Designing a nanobody against a PTS IIA subunit

The target is the lactose/cellobiose-specific IIA subunit of the PTS system from Erysipelotrichaceae.

Target sequence: MDNKIVETSFDIIFNAGEARTECERGLKALEELDYETAENHLKTANEFIVKAHTKHTEILQSYIGEMEGQPFYMIFSHAQDTLMTINSEILIAKHLIKISKALYDKIK

Starting nanobody (both chains are numbered sequentially): DVQLQASGGGSVQAGGSLRLSCVASQNIFDDDVGGWYRQVPGSQRERVALIWRDITNYAGSVEGRFTISRDNAKNSIYLQMNNLKPEDSAVYYCRAGIGRAYWGQGTQVTVSS

Predicted starting complex, target first:
């Protein structure tokens, strides 16, 4: 019971972490104005963040009743914070790529 | 950048024990998840054991036989593997994250019947 909530919380953290790694690689490519590489990394980051969101939804839909009658789950709180923080970083990174590309196109 | 270095693999007979070590170049296990994964050729990498603070999680196939631990003073996590079985043979990888995924190189574990 608790093992499944803990396990899925770790899965959220795992996938969000993979997403953040890809997001950082995309931003590093952006520093070199390599827009194709940057966009490809952000696509991969998005795939991982979607997996993390799916696992988060799984907890809310499948296990919320078990949590409401139980002590606070620190690992789930950590997983949720990790997911939301990294999701925000990816959103910003996507916009940074678009802004940089638009400026580059006007300047060159 | 955080470097992870895994060691301690080798060959043992069934019923034997091995202890894997993963040393990080920085304090990473203090506040974020550490873990061990394994992969057999032709399969996806699978979770073995995870640790965050004093919370652990084990794959069902290893629960009761494997123990994950950490030593923050040495920037390390460990996997004590007891009562090893041939199906535990795989390449073992350590992983760490401070909201970012870092992977170590694999260490081979081979358990013969």
């Amino acid at each position: 019971m608790d093992n499944k909530i803990v396990e899925t919380s770790f899965d959220i953290i795992f996938n969000a972490g993979e997403a953040r790694t890809e997001c950082e690689r995309g931003l590093k490519a952006l520093e070199e104005l390599d827009y194709e590489t940057a966009e490809n990394h952000l696509k991969t980051a998005n795939e991982f963040i979607v997996k993390a969101h799916t696992k988060h939804t799984e907890i809310l839909q499948s296990y919320i009743g078990e949590m409401e009658g139980q002590p606070f789950y620190m690992i789930f709180s950590h997983a949720q914070d990790t997911l939301m923080t990294i999701n925000s970083e990816i959103l910003i990174a996507k916009h940074l790529i678009k802004i940089s590309k638009a400026l580059y196109d006007k300047i060159k | 950048d955080v470097q992870l270095q895994a060691s301690g693999g080798g060959s043992v007979q069934a019923g034997g024990s091995l202890r894997l070590s993963c040393v990080a170049s920085q304090n990473i296990f203090d506040d974020d998840v550490g873990g061990w994964y394994r992969q057999v050729p032709g399969s996806q990498r699978e979770r073995v054991a995870l640790i965050w603070r004093d919370i652990t999680n084990y794959a069902g196939s290893v629960e009761g036989r494997f123990t994950i631990s950490r030593d923050n003073a040495k920037n390390s996590i460990y996997l004590q593997m007891n009562n090893l079985k041939p199906e535990d043979s795989a390449v073992y990888y350590c992983r760490a994250g401070i909201g970012r995924a870092y992977w170590g190189q694999g260490t081979q574990v081979t358990v013969s019947s």

All structures and binding outcomes here are computed predictions, not measurements.

1. Q: How does the starting binder respond to D32Y in CDR1, R53F in CDR2 and A101L in CDR3? A: The variant ranks worse, so the start remains the current lead. Neither new aromatic ring finds a steady partner, and L101 only keeps alanine's backbone hydrogen bond to target T21. The added bulk seems to buy little, though the contacts do not explain the drop.

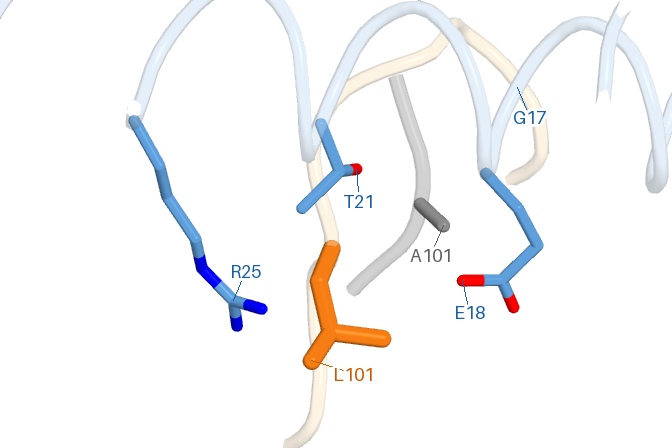
A101L near target G17, E18, T21 and R25, with the old side chain gray, the new one orange and target residues blue. Each close-up shows one of several predicted models, with close polar atoms joined by dashes; the text follows the consensus of the predictions, so the two can differ.

2. Q: What happens with D31F, I51L and G99I, one change in each CDR? A: This is a poorer predicted binder, and its placement on the target is uncertain. Beforehand, binder D31 and I51 only graze the target, while the G99 backbone hydrogen-bonds to target R20. A branched isoleucine might strain a loop shape that glycine allows, but any of the three could be responsible.

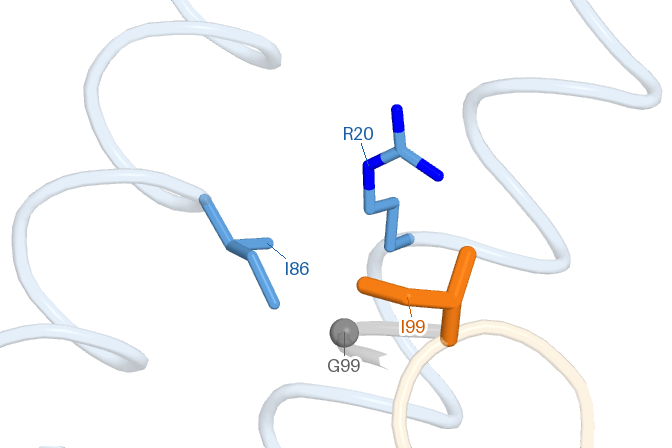
G99I with target R20 and I86.

3. Q: What about R53S and N57D in CDR2, with A101G in CDR3? A: The ranking is about the same, and the start stays in place. Binder position 57 loses its hydrogen bond to target N3 and its contact with E7, but still rests against F10. G101 lets go of target T21, and binder R47 loses its salt bridge to E7. These polar links may be dispensable, or offset by new packing on target F14.

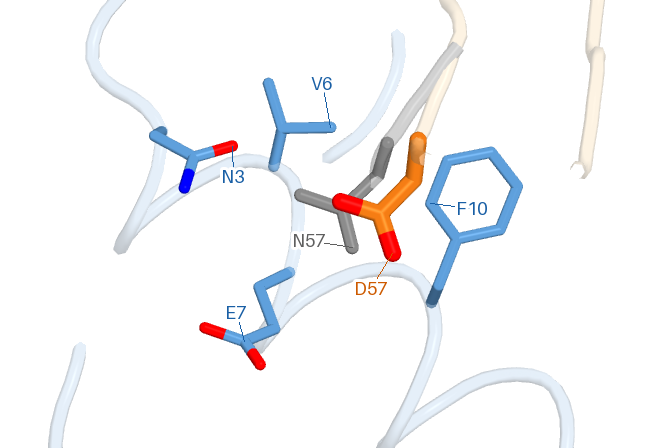
N57D with target N3, V6, E7 and F10.

4. Q: How do W52T in CDR2 and R95M and G99S in CDR3 fare? A: They score far below the start, with no reliable bound structure. In the starting design, binder W52 lies against target F10, M74, I75 and H78, while R95 touches F14 and forms a salt bridge with E18. Threonine is too small to cover that surface and methionine has no charge, so two anchors probably go at once.

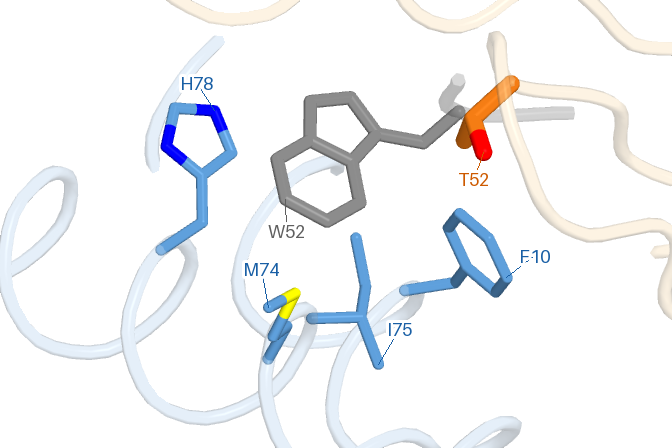
W52T with target F10, M74, I75 and H78.

5. Q: What follows from L50T in CDR2 and G97F in CDR3? A: The variant ranks far better and becomes the current lead, carrying both changes forward. Binder G97 had no lasting contact, whereas F97 settles against target I13, F14, G17, T82 and I86. Target G17 has no side chain, which plausibly leaves room for a ring among hydrophobic neighbors. T50 touches target F10 as leucine did. Filling that space is the likelier source of the gain, though the changes come together.

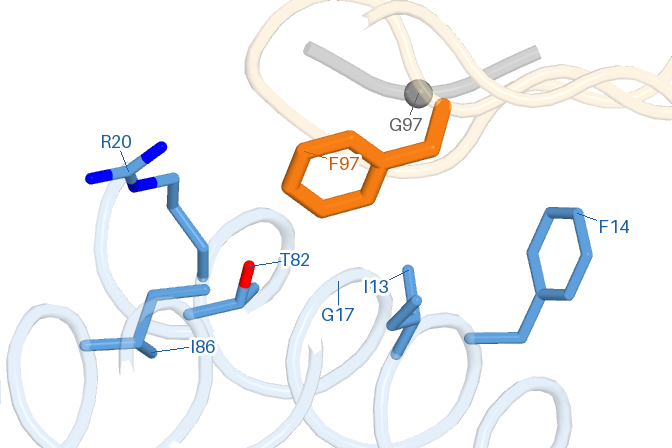
G97F with target I13, F14, G17, R20, T82 and I86.

6. Q: Where do T50Q, W52F and R95D take the current lead? A: They are expected to hurt greatly, and the binding arrangement cannot be predicted with confidence. Binder D95 would put a negative charge where arginine paired with target E18, so repulsion is a reasonable suspect. The other changes alter two binder residues that lie against target F10.

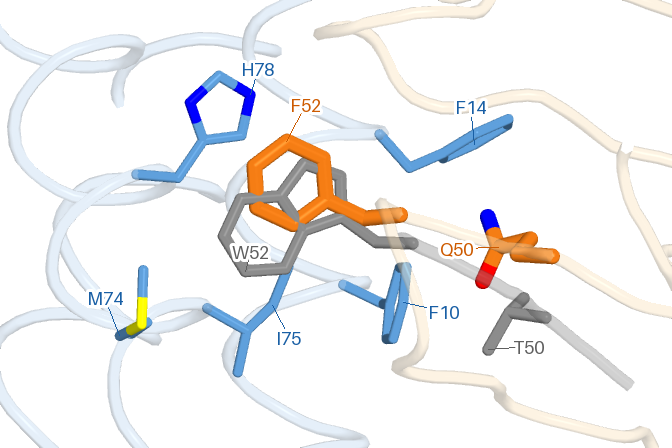
W52F and T50Q with target F10, F14, M74, I75 and H78.

7. Q: What if CDR3 takes R95F and F97G? A: The result is a far poorer predicted binder. G97 gives up the hydrophobic patch around target I13 and I86. F95 finds no steady partner, losing arginine's contact with target F14 and its salt bridge to E18. A ring at binder position 95 does not appear to substitute for one at 97.

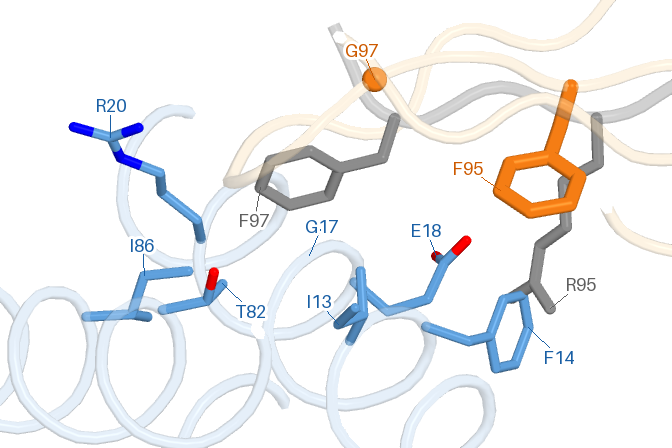
F97G and R95F with target I13, F14, G17, E18, R20, T82 and I86.

8. Q: How does CDR2 respond to W52F and N57P? A: This variant scores far below the current lead. Binder F52 reaches the same target residues as tryptophan, while P57 keeps target V6 and F10 but loses E7. So small a shift in contacts hardly explains the drop. The smaller ring may fit more loosely, or proline may distort the backbone.

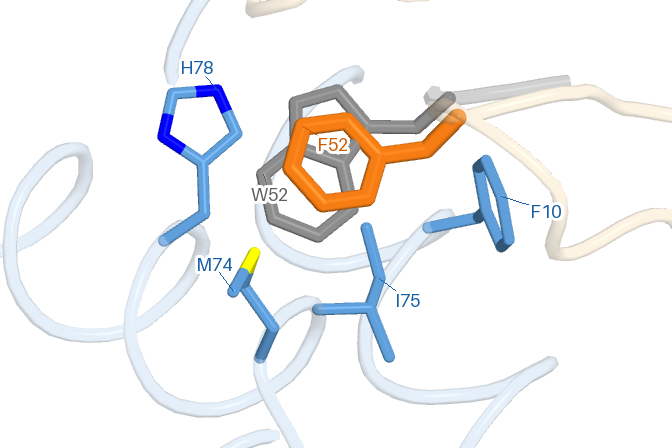
W52F with target F10, M74, I75 and H78.

9. Q: What comes of T50F, R95F and G99Y? A: Together they rank far worse. Binder F50 still meets target F10, F95 meets F14, and Y99 keeps the backbone hydrogen bond to R20. The salt bridge to target E18 is gone, however, and binder V33 leaves F14. Since F97 is retained here, the result suggests that its ring cannot make up for lost charge pairing or crowding elsewhere.

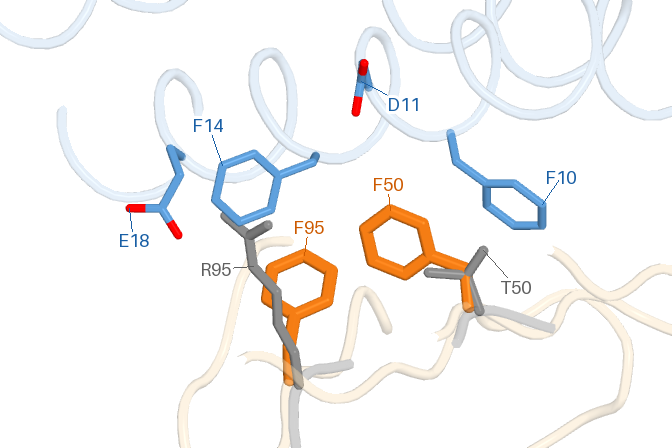
T50F and R95F with target F10, D11, F14 and E18.

10. Q: What do I51V in CDR2 and R100N and A101S in CDR3 do? A: They are expected to help, and all three enter the current lead. Binder S101 keeps alanine's contacts with target G17, E18 and T21, adding packing on F14 and a hydrogen bond to its backbone. A small hydroxyl group seems suited to this close approach to the helix. N100 trades a salt bridge with target E24 for a hydrogen bond, V51 remains peripheral, and binder D1 pairs with target R25. No single change can take the credit.

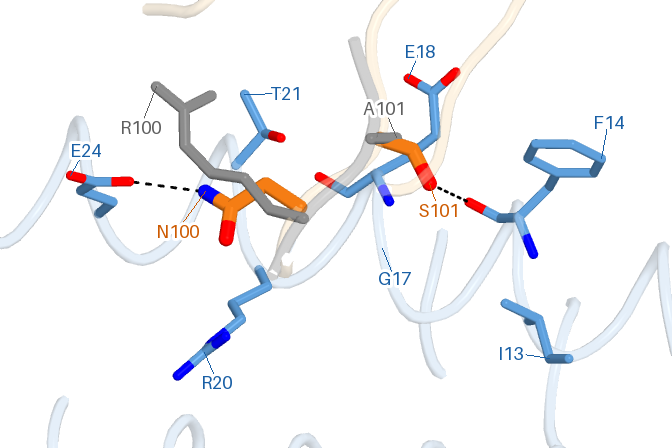
A101S and R100N with target I13, F14, G17, E18, R20, T21 and E24.

11. Q: How about V33N in CDR1 and Y102N in CDR3? A: The variant scores below the current lead. Binder V33 sat against target F10, I13 and F14; asparagine gains a hydrogen bond to H78 but loses F14. Binder F97 also slips away from target G17 and T82, while position 102 stays at the margin. A polar amide may be a poor match for this hydrophobic cluster.

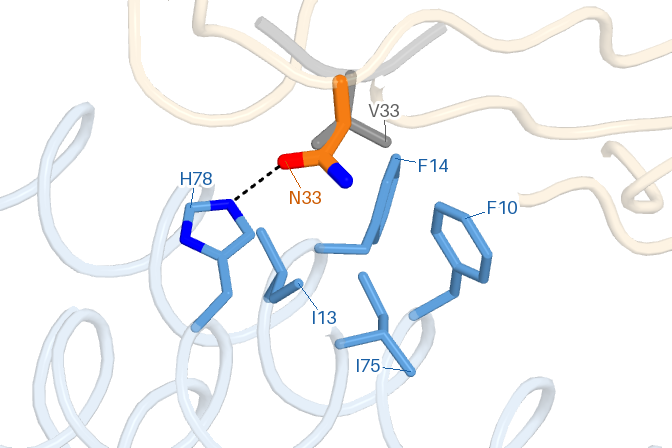
V33N with target F10, I13, F14, I75 and H78.

12. Q: What is the effect of F97D and N100R in CDR3? A: This pair makes a poorer predicted binder. Of the ring's target partners I13, F14, G17 and T82, binder D97 retains only I13. R100 restores the salt bridge to target E24, apparently without compensating. A short, charged side chain is probably ill suited to the largely nonpolar patch.

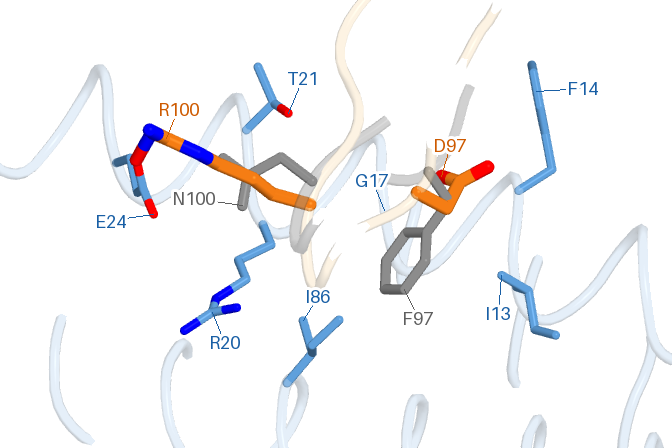
N100R and F97D with target I13, F14, G17, R20, T21, E24 and I86.

13. Q: What happens with V51G and N57D in CDR2, plus N100G in CDR3? A: The variant ranks better, and the current lead takes on all three. The direct contacts offer little explanation: binder G51 only brushes target F10, G100 gives up the hydrogen bond to E24, and D57 keeps V6, E7 and F10 despite sharing E7's charge. Elsewhere, binder I55 gains target I75 and F97 regains I86. The glycines may let the loops settle more closely.

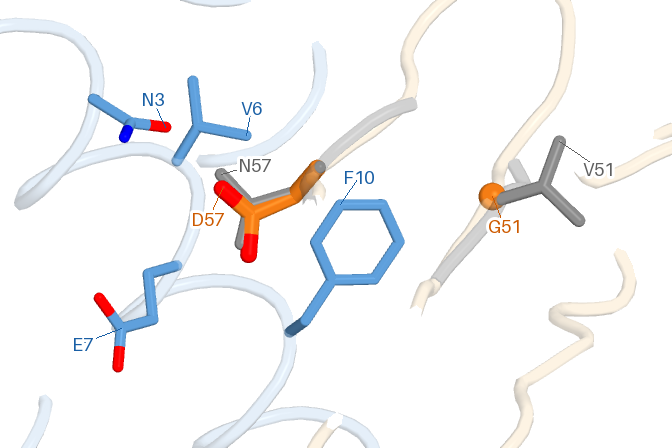
N57D and V51G with target N3, V6, E7 and F10.

14. Q: How do D57R in CDR2 and S101N in CDR3 compare? A: They score far below the current lead. Binder R57 forms a salt bridge with target E7, which looks attractive on its own. N101 hydrogen-bonds to target E18 but loses the backbone-to-backbone bond with G17, and binder F97 leaves F14. The larger residue at 101 may push CDR3 out of position, though R57 could also contribute.

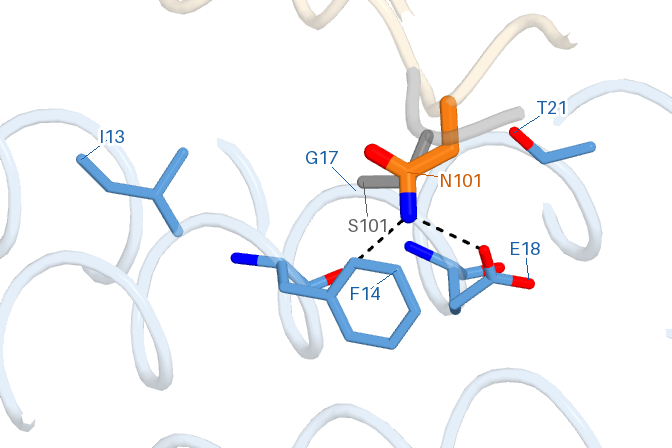
S101N with target I13, F14, G17, E18 and T21.

15. Q: What about W52M and D57L in CDR2, with R95I in CDR3? A: These changes are expected to hurt substantially. Binder M52 keeps target I75 and H78 but loses F10 and M74, and L57 loses V6. I95 touches target F14 but cannot pair with E18. Hydrophobicity alone seems no replacement for tryptophan's broad ring or arginine's charge.

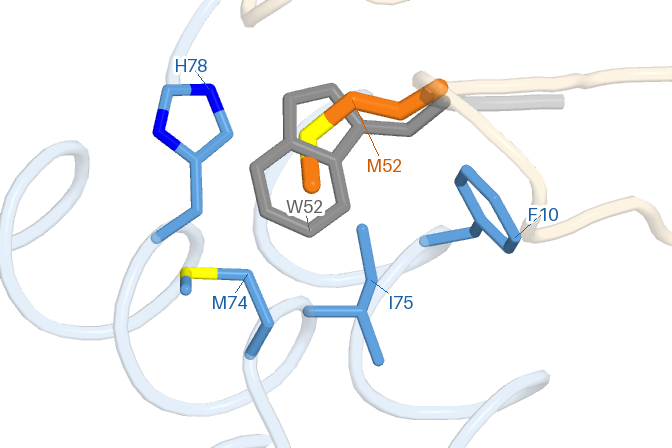
W52M with target F10, M74, I75 and H78.

16. Q: Where do D57W and S101L leave the design? A: It ranks far worse. Binder L101 still touches target F14, G17 and E18, but serine's hydrogen bonds to their backbones disappear. W57 loses target V6, and binder R47 switches its salt bridge from E7 to D11. Extra bulk at either site may disturb the fit.

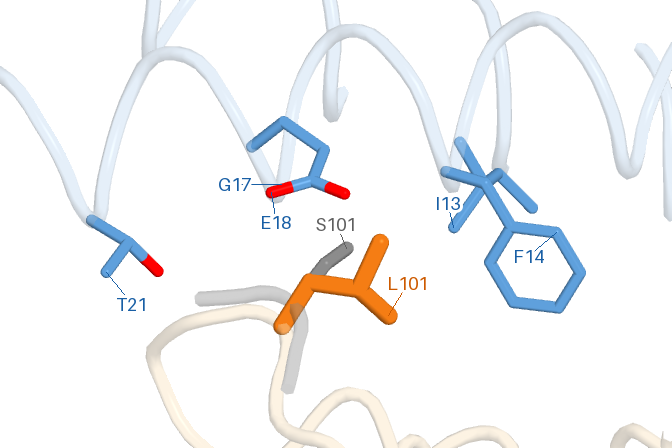
S101L with target I13, F14, G17, E18 and T21.

17. Q: What follows from T50S and I55S in CDR2 and S101H in CDR3? A: The variant is a far poorer predicted binder, and it shifts on the target. The binder's two new serines keep their predecessors' partners, but H101 touches only target T21, abandoning F14, G17 and E18. Histidine may not fit where serine did, while the smaller CDR2 residues may grip less well.

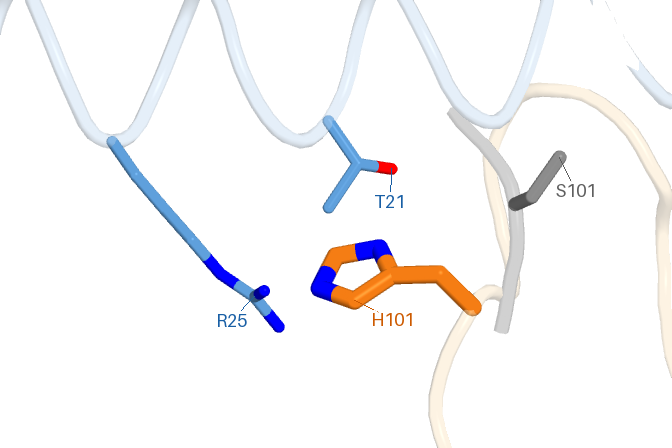
S101H with target T21 and R25, with the old binder laid onto the new pose.

18. Q: How does the binder take I55W in CDR2 and S101W in CDR3? A: It scores far below the current lead, and no dependable complex emerges. Binder I55 lay against target F10 and I75, and S101 tucked against the helix around G17. Tryptophan may overfill either site, consistent with the other large replacements at 101.

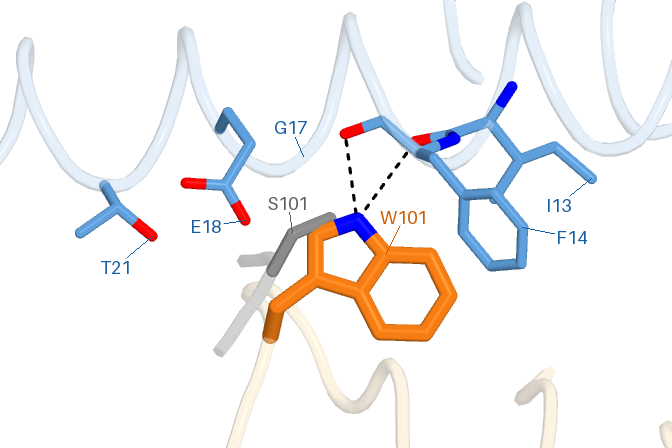
S101W with target I13, F14, G17, E18 and T21.

The best design overall is variant 13, which combines L50T, V51G, N57D, G97F, R100G and A101S. It ranks far better than the start, and its interface is predicted with confidence.

Final sequence: DVQLQASGGGSVQAGGSLRLSCVASQNIFDDDVGGWYRQVPGSQRERVATGWRDITDYAGSVEGRFTISRDNAKNSIYLQMNNLKPEDSAVYYCRAFIGGSYWGQGTQVTVSS

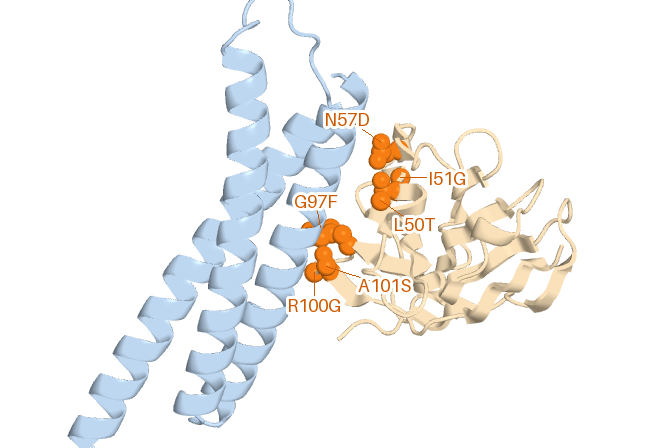
The final complex, with the target pale blue, the binder pale orange and side chains that differ from the start as orange spheres.

The predictions favor a binder that covers the hydrophobic helical face around target F10, I13 and F14. That means an aromatic ring at binder position 97, reaching toward target G17, T82 and I86, and tryptophan at 52, spanning F10, M74, I75 and H78. Binder V33, T50 and I55 supply compact packing around target F10.

Among polar contacts, they favor arginine at binder position 95 to pair with target E18, and a small serine at 101 to hydrogen-bond with the helix backbone. Glycine at 99 holds a backbone bond to target R20. Binder positions 51 and 100 accept glycine, and salt bridges from 57 to target E7 or from 100 to E24 appear unnecessary.

Because every variant combines changes, these preferences are inferences. The predictions argue against shrinking binder W52 or F97, removing the positive charge at 95, putting a polar residue at 33, or going larger than serine at 101.